Scientist: The site on this target poses a mixed problem: a greasy helix face with positive and negative side chains crowded around it. A binder has to cover the grease without burying a charge that lacks a partner. The target is a bacterial DUF5615 domain-containing protein, and the binder is a nanobody. Both are numbered sequentially along the chains shown.
Target sequence: MKIYADENIERSIVEGLRRRRIEVISARELGYHGKSDEFHIKKASELKAVILTHDVDFIKMAQEAKANHCGIIFSHPKNVTIGQCIRDVELIVSILTDEDMQNHIEFL
Starting nanobody, the first template: EVQLVESGGGLVQAGGSLRLSCAASGSISDESRYGWYRQAPGKQRVVVASILARGHALYSNSVKGRFTISRDNAKNTVYLQMNSLKPEDTAVYYCWLSDEDGEDYWGQGTQVTVSS

This is the structural model for those sequences.
Amino acid sequence: MKIYADENIERSIVEGLRRRRIEVISARELGYHGKSDEFHIKKASELKAVILTHDVDFIKMAQEAKANHCGIIFSHPKNVTIGQCIRDVELIVSILTDEDMQNHIEFL
Amino acid sequence: EVQLVESGGGLVQAGGSLRLSCAASGSISDESRYGWYRQAPGKQRVVVASILARGHALYSNSVKGRFTISRDNAKNTVYLQMNSLKPEDTAVYYCWLSDEDGEDYWGQGTQVTVSS
Repeated sequence: MKIYADENIERSIVEGLRRRRIEVISARELGYHGKSDEFHIKKASELKAVILTHDVDFIKMAQEAKANHCGIIFSHPKNVTIGQCIRDVELIVSILTDEDMQNHIEFL
Repeated sequence: EVQLVESGGGLVQAGGSLRLSCAASGSISDESRYGWYRQAPGKQRVVVASILARGHALYSNSVKGRFTISRDNAKNTVYLQMNSLKPEDTAVYYCWLSDEDGEDYWGQGTQVTVSS
């Protein structure tokens, strides 16, 4: 399972997931700042990656537009710490398959 | 430093139910993660259920809707309620704890056998 971290995901989360041998594609590292949510969903789908985001607008767009996606993991920074987010994403990657994540939204 | 003791396994007919218990003792942090793994004959040990940081339960697709993981924080005990059991659920079930430092602890395993 590949993770596509949007530009708002902390560098420490990206690095922490990589230390746990999870493949993470960082929108920030690719220079995709200022891109639309539609751009990111399309890019993640092309990469067959699950989106990791703090942005509720991804959830609204996926639900309202019924756009196909390879999965979304939503984390609100007030609800989980950086360490909790890393450990919960690791559990999701170990428990759920790419097929389980298709058009699925996991709320942390 | 952490010990896990499983109970509740046994032989049951298909369609039946079992409840596994795992009592944890020792130095247990509030940030510990709990889960259940299983290992079928000739297969790798795989996760079937875990509880995320905010108490949200996560299940493998093979057990979703049939199994329920829960935790009693006062007793440091985690449970796996297994309903609508199938012969394919036959395995040794392991309680798992991961502490704040990422160190893993395992129970001894309890055998679950589902006959047709």

Colleague: Every structure and every outcome we discuss is computed, not measured, so whether any of these designs really binds is unknown. On the target, L91, I92 and I95 form the greasy strip. R87 and D88 sit beside it, R20 and G83 lie to one side, and E106 and L108 are near the other edge.

Scientist: Start with E31Q/R33K/R54N. In the template, E31 makes a backbone H-bond to target R87. R33 pairs with D88 and touches L91, but also sits near the like-charged R87. R54 lies against N79 and V80, and its side chain H-bonds to the backbone of L108. What happens?

Colleague: The predicted effect is strongly negative, and the template stays. The model can't place this variant reliably, so there are no new contacts to read. K33 probably leaves the like charge beside R87 unrelieved, though that alone doesn't explain the drop.

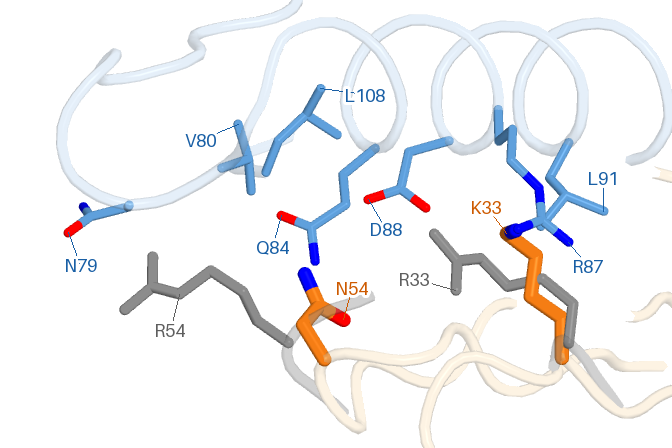
R33K and R54N laid onto the earlier design's pose, near target R87, D88, L91, N79 and L108, with old side chains gray, new ones orange and target residues blue. The close-ups each come from a single predicted structure, whose polar contacts are dashed; the text goes by what most predictions agree on, which may be fewer bonds.

Scientist: Next, L52V/S98K. L52 rests on D88 and L91, while S98 makes a backbone H-bond to R87. Does the pair help?

Colleague: Predicted affinity decreases sharply, so neither mutation is kept. Again the binding pose is unreliable. One plausible factor is charge, since K98 would bring a positive group close to R87.

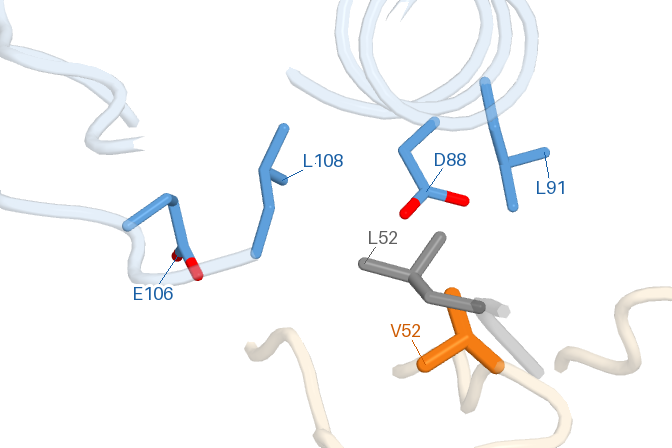
L52V beside target D88, L91, E106 and L108.

Scientist: What about R33Q/G102L? R33 has the contacts I described, and G102 has no steady contact with the target.

Colleague: Here the predicted effect is positive, and this variant becomes the template. Q33 H-bonds to both R87 and D88. L102 reaches G83, I86 and R87 and adds a backbone H-bond to R20. Q33 likely helps by removing the like charge near R87 while staying polar, but the two mutations aren't separated.

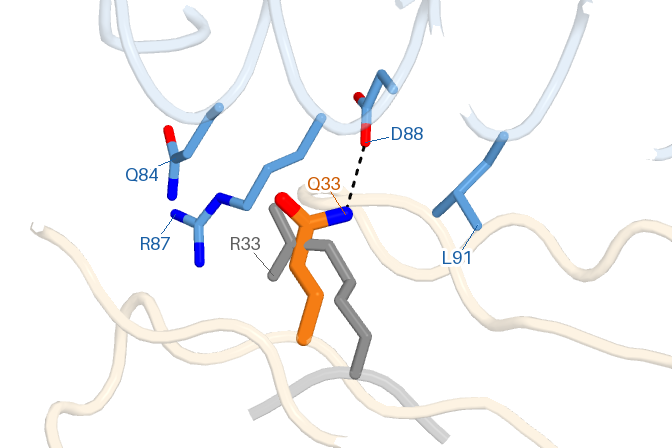
R33Q beside target Q84, R87, D88 and L91.

Scientist: From that template, try A53N/R54Y. A53 touches Q84 and makes a backbone H-bond to D88; R54 lies along N79, V80 and L108.

Colleague: Predicted affinity falls a long way, and the template is unchanged. N53 keeps the old contacts and also touches D88, but Y54 reaches only L108, and S98 loses its contact with R87. The lost contact with N79 and V80 may contribute.

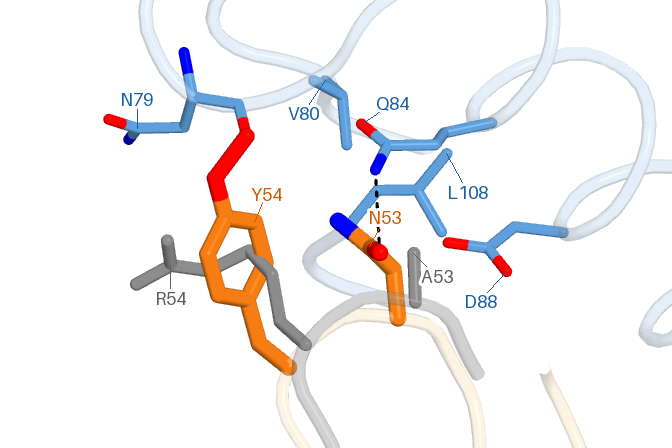
A53N and R54Y near target N79, V80, Q84, D88 and L108.

Scientist: Then A53N/S98D, with A53 as before. S98 touches R87 and holds it through a backbone H-bond. Could an aspartate do more there?

Colleague: D98 does form a salt bridge with R87, and the N53 side chain H-bonds to D88 and to the backbone of Q84. Even so, the predicted effect is strongly negative, and the template stays. The backbone H-bonds from positions 53 and 98 are gone, as is L102's contact with G83. Those losses may outweigh the gains, but the contacts don't settle it.

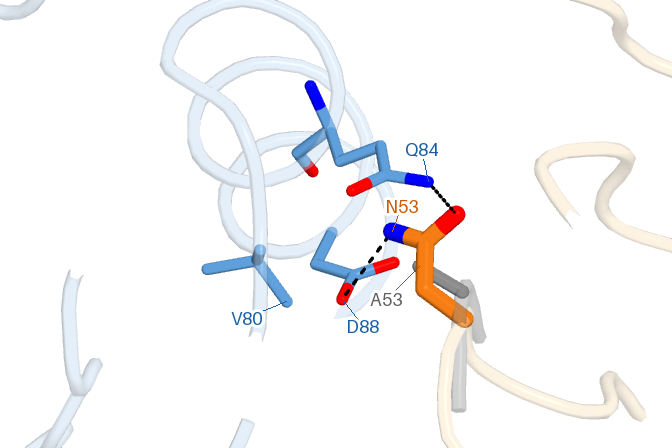
A53N beside target V80, Q84 and D88.

Scientist: Consider Q33N/L52I/D104G. Q33 H-bonds to R87 and D88, L52 covers D88, L91 and I92, and D104 only grazes R20.

Colleague: Predicted affinity drops heavily, with no dependable pose, so the template holds. Asparagine is shorter than glutamine and may not reach both charged partners, but any of the three could be responsible.

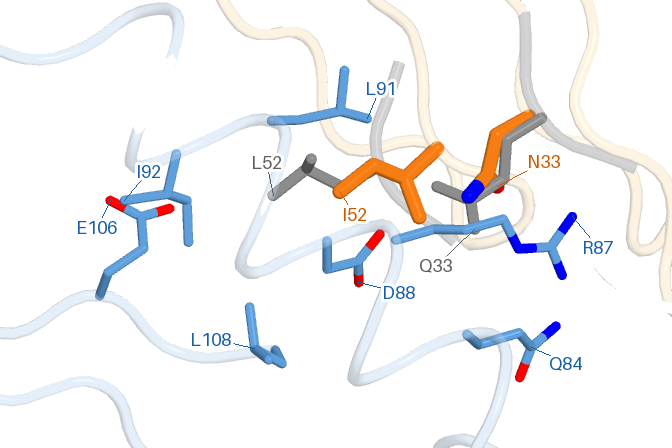
Q33N and L52I laid onto the earlier design's pose, near target R87, D88, L91 and I92.

Scientist: And Q33E/S50E/S98N? Q33 and S98 have the contacts already described, and S50 touches L91.

Colleague: This one is also strongly negative by prediction, and it is dropped. No trustworthy pose emerges. E33 would put a negative charge near D88, a likely source of repulsion.

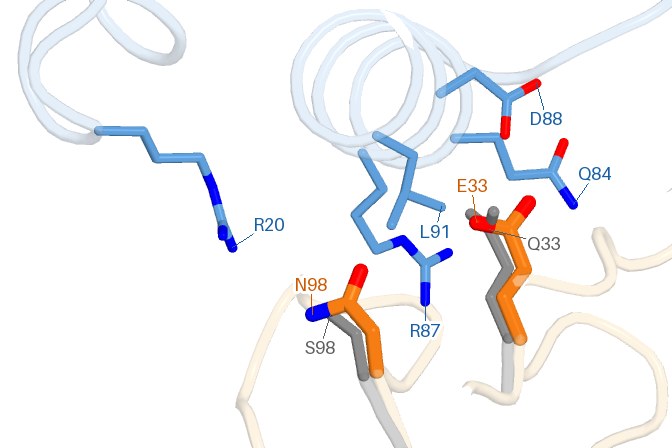
Q33E and S98N laid onto the earlier design's pose, near target R20, Q84, R87, D88 and L91.

Scientist: Now S50A/H56R. S50 touches L91, and H56 H-bonds to E106.

Colleague: Predicted affinity increases, and both mutations enter the template. A50 keeps its contact with L91, R56 forms a salt bridge with E106, and L102 now also touches R20. The opposite charges at R56 and E106 offer a natural reason, though S50A may share the credit.

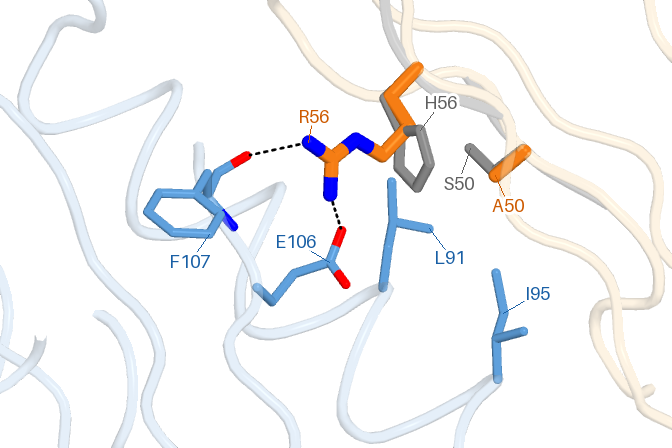
S50A and H56R near target L91, I95, E106 and F107.

Scientist: How does R54I/L102E fare? R54 contacts N79 and V80 and H-bonds to the L108 backbone; L102 covers R20, G83, I86 and R87.

Colleague: Far worse than the template in the predictions, so it goes no further. I54 touches only L108, and E102 makes just marginal contact with G83, Q84 and R87. Isoleucine's side chain can't H-bond, which probably costs something at position 54. E102, despite its charge, forms no salt bridge with either arginine.

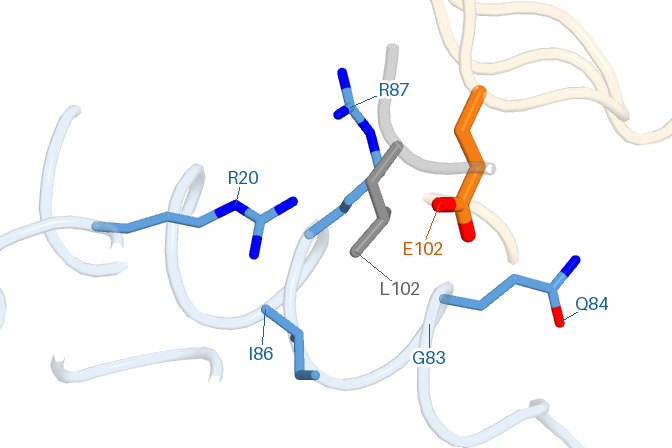
L102E near target R20, G83, Q84, I86 and R87.

Scientist: Try L58W/L102M, then. L58 sits on I92 and I95, and L102 is where we left it.

Colleague: The predicted effect is negative, and large. The template is retained, and the variant has no reliable pose. Tryptophan may be too bulky for the space L58 fills, but L102M is not excluded as a cause.

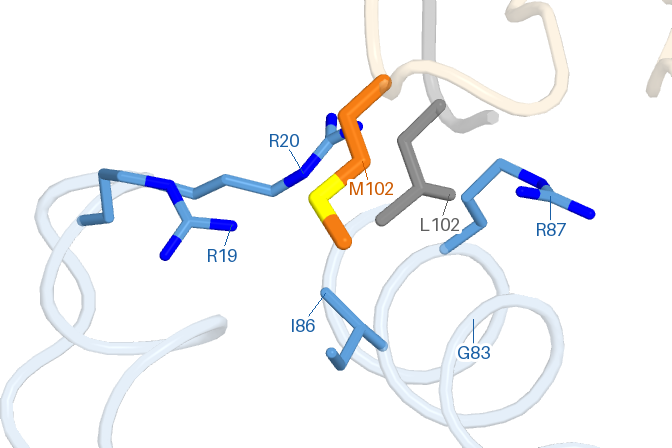
L102M near target R19, R20, G83, I86 and R87.

Scientist: E31K/A53S/R54N brings back an asparagine at 54. E31 has only a slight contact with Q84; A53 and R54 are as before.

Colleague: Predicted affinity is essentially unchanged, so the template isn't replaced. K31 makes a backbone H-bond to Q84. S53 keeps A53's contacts and adds a side-chain H-bond to D88, while N54 H-bonds to the backbone of F107 instead of L108. New polar contacts may simply offset the loss of arginine's contacts with N79 and V80.

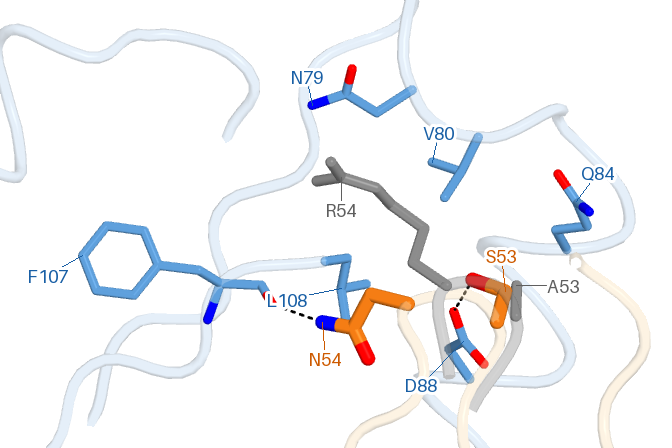
A53S and R54N near target N79, V80, Q84, D88, F107 and L108.

Scientist: Does an aromatic suit position 33? The variant is Q33Y/A53S. Q33 touches R87 and H-bonds to D88, and A53 is unchanged.

Colleague: Predicted affinity decreases greatly, and the template stays. Y33 touches R87 and L91 and H-bonds to the Q84 backbone, but the H-bond to D88 is lost. Contacts from R56, S98 and L102 also thin out. S53 was tolerated in the previous variant, so the bulkier Y33 is the likelier culprit.

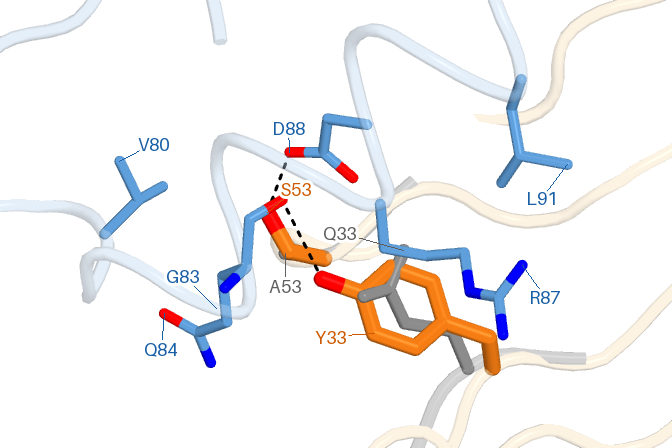
Q33Y and A53S near target Q84, R87, D88 and L91.

Scientist: E31K/Y34W/D99N comes next. E31 only brushes Q84, and neither Y34 nor D99 has a steady target contact.

Colleague: The predicted effect is positive, and all three mutations join the template. K31 lies against Q84 and its side chain H-bonds to the backbone of N79. Q33 gains an H-bond to the Q84 backbone and touches L91, and L52 reaches I92. Lysine's long, polar side chain plausibly helps, whereas W34 and N99 still touch nothing steadily, so their share is unclear.

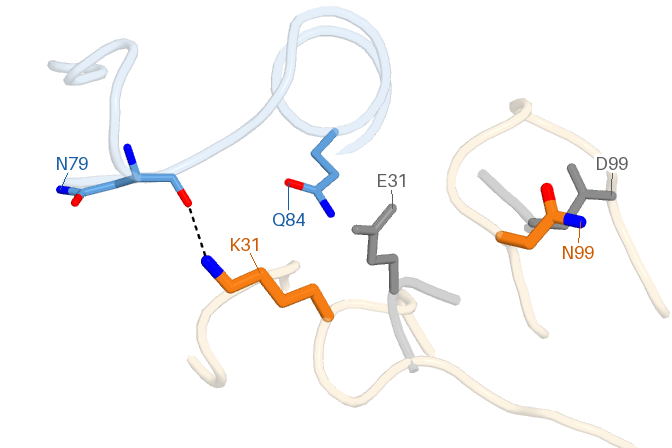
E31K and D99N near target N79 and Q84.

Scientist: With that template, what does R56Y/L102V do? R56 pairs with E106, and L102 covers R20 and G83.

Colleague: Predicted affinity decreases, so the template is kept. Y56 H-bonds to the F107 backbone but loses the salt bridge, as expected for an uncharged side chain. V102 has no steady contact.

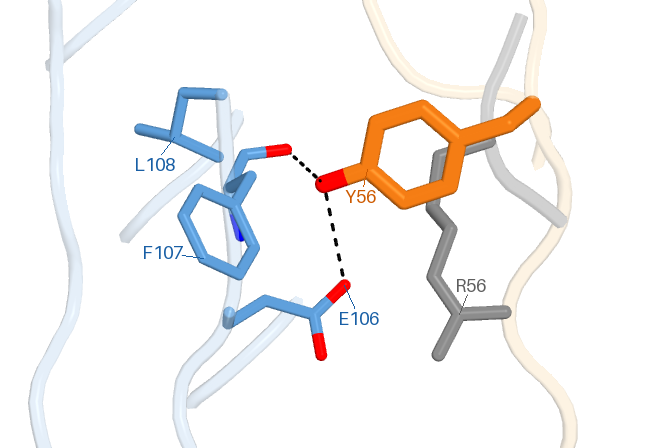
R56Y near target E106, F107 and L108.

Scientist: And reversing the charge at 54, in R54E/L102K? R54 still holds N79, V80 and the L108 backbone; L102 still covers R20 and G83.

Colleague: It is predicted to be worse, and is set aside. E54 touches N79 and L108 without the H-bond, while K102 has only a faint contact with R87. A lysine near R20 and R87 probably meets repulsion.

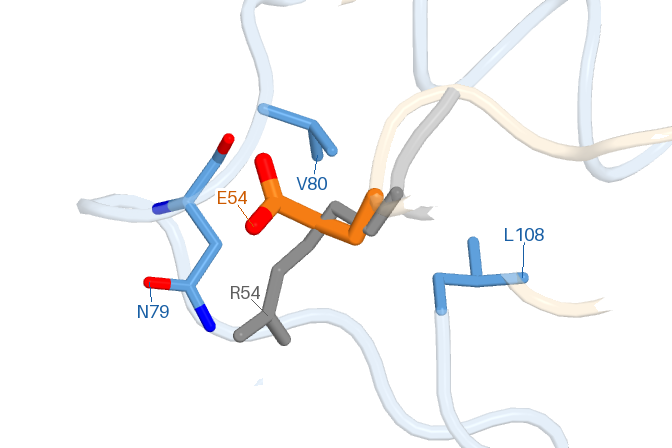
R54E near target N79, V80 and L108.

Scientist: S98E/L102M puts an acid opposite R87 again. S98 currently touches R87 and H-bonds to it; L102 is unchanged.

Colleague: The prediction is negative once more, leaving the template in place. E98 touches R87 but shows no salt bridge, and M102 makes only weak contact with R20 and R87. K31 also loses N79 and Q84. The contacts record these losses without showing which mutation causes them.

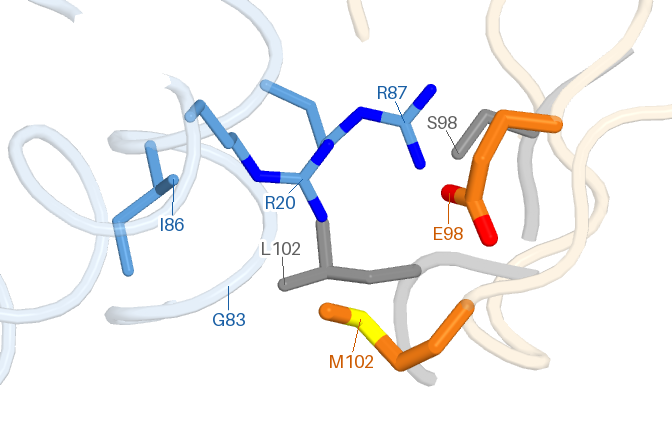
S98E and L102M near target R20, G83, I86 and R87.

Scientist: Now the greasy center: L52N/W96D. L52 covers D88, L91 and I92, and W96 covers R87 and L91.

Colleague: Predicted affinity goes down, and the template stands. N52 H-bonds to D88 and D96 forms a salt bridge with R87, but A53 loses both its contacts. Swapping two greasy side chains for polar ones likely leaves L91 poorly covered.

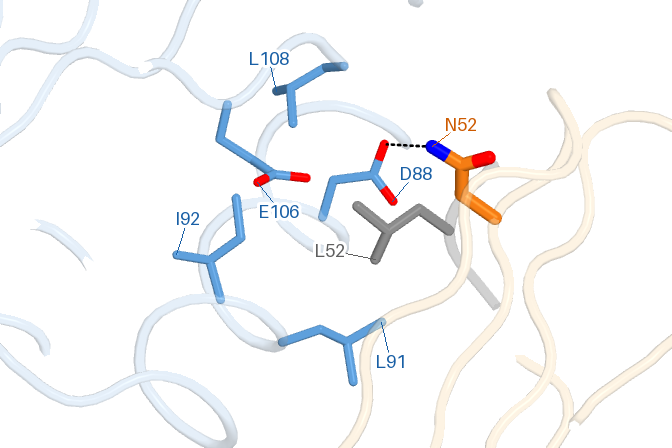
L52N near target D88, L91, I92, E106 and L108.

Scientist: Last, A53I/L102F/D104E. A53 touches Q84 and makes its backbone H-bond to D88, L102 covers R20 and G83, and D104 forms a salt bridge with R87.

Colleague: The predicted effect is negative, so nothing changes. I53 keeps A53's contacts and touches D88. F102 reaches G83 and R87 but not R20, and E104 has no steady contact. Losing the salt bridge at 104 may matter; since glutamate carries the same charge, size or fit is the likelier issue.

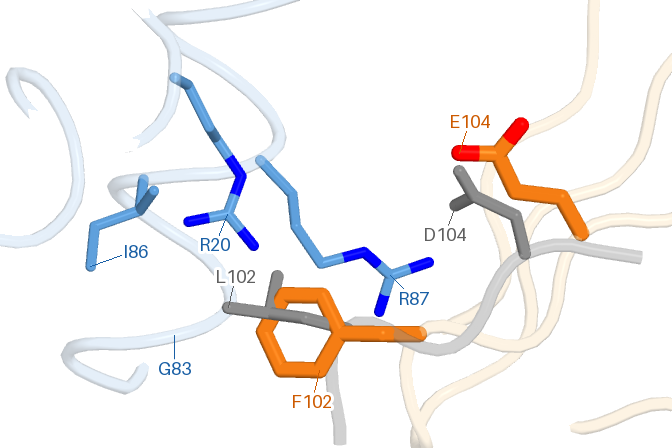
L102F and D104E near target R20, G83, I86 and R87.

Scientist: So which design is best overall?

Colleague: The template set by E31K/Y34W/D99N, which also carries R33Q/G102L and S50A/H56R. Its predicted affinity is far above the starting design's.
Final nanobody sequence: EVQLVESGGGLVQAGGSLRLSCAASGSISDKSQWGWYRQAPGKQRVVVAAILARGRALYSNSVKGRFTISRDNAKNTVYLQMNSLKPEDTAVYYCWLSNEDLEDYWGQGTQVTVSS

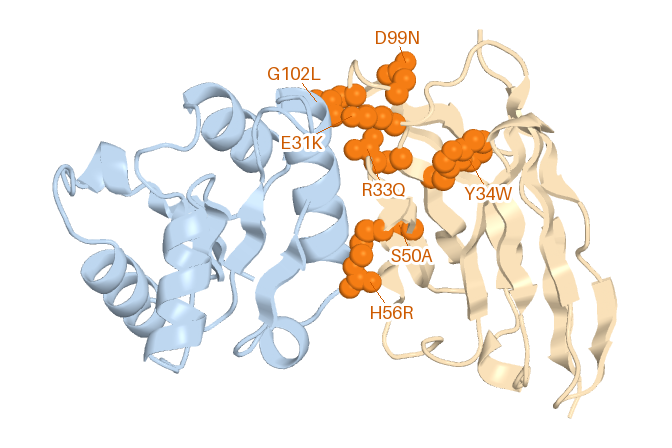
The whole final complex, with the target pale blue, the binder pale orange and the side chains that differ from the start shown as orange spheres.

Scientist: What does this target want from a binder?

Colleague: The predictions favor a greasy center with polar, well-matched edges. Leucines at 52 and 58 and tryptophan at 96 cover L91, I92 and I95, with small A50 beside them. Every replacement tried at 52, 58 or 96 sits in a losing variant, though always alongside other mutations.

At 33, a neutral side chain of glutamine's length is favored between R87 and D88; lysine, asparagine, glutamate and tyrosine all appear in losing variants. R56 suits E106, and K31 suits N79 and Q84. R54 looks like the safest choice for N79, V80 and L108, although asparagine is tolerated in one combination.

Keep 53 small: alanine works and serine can be neutral, while asparagine and isoleucine occur only in losers. Leucine is the favored side chain at 102, beside R20 and G83. Keep S98 and D104 near R87.

The main thing to avoid is adding a charge just because an opposite one is nearby. Acids at 96 and 98 can pair with R87 and still come with a lower predicted affinity. Most mutations were tested together, so these are leanings, not isolated effects.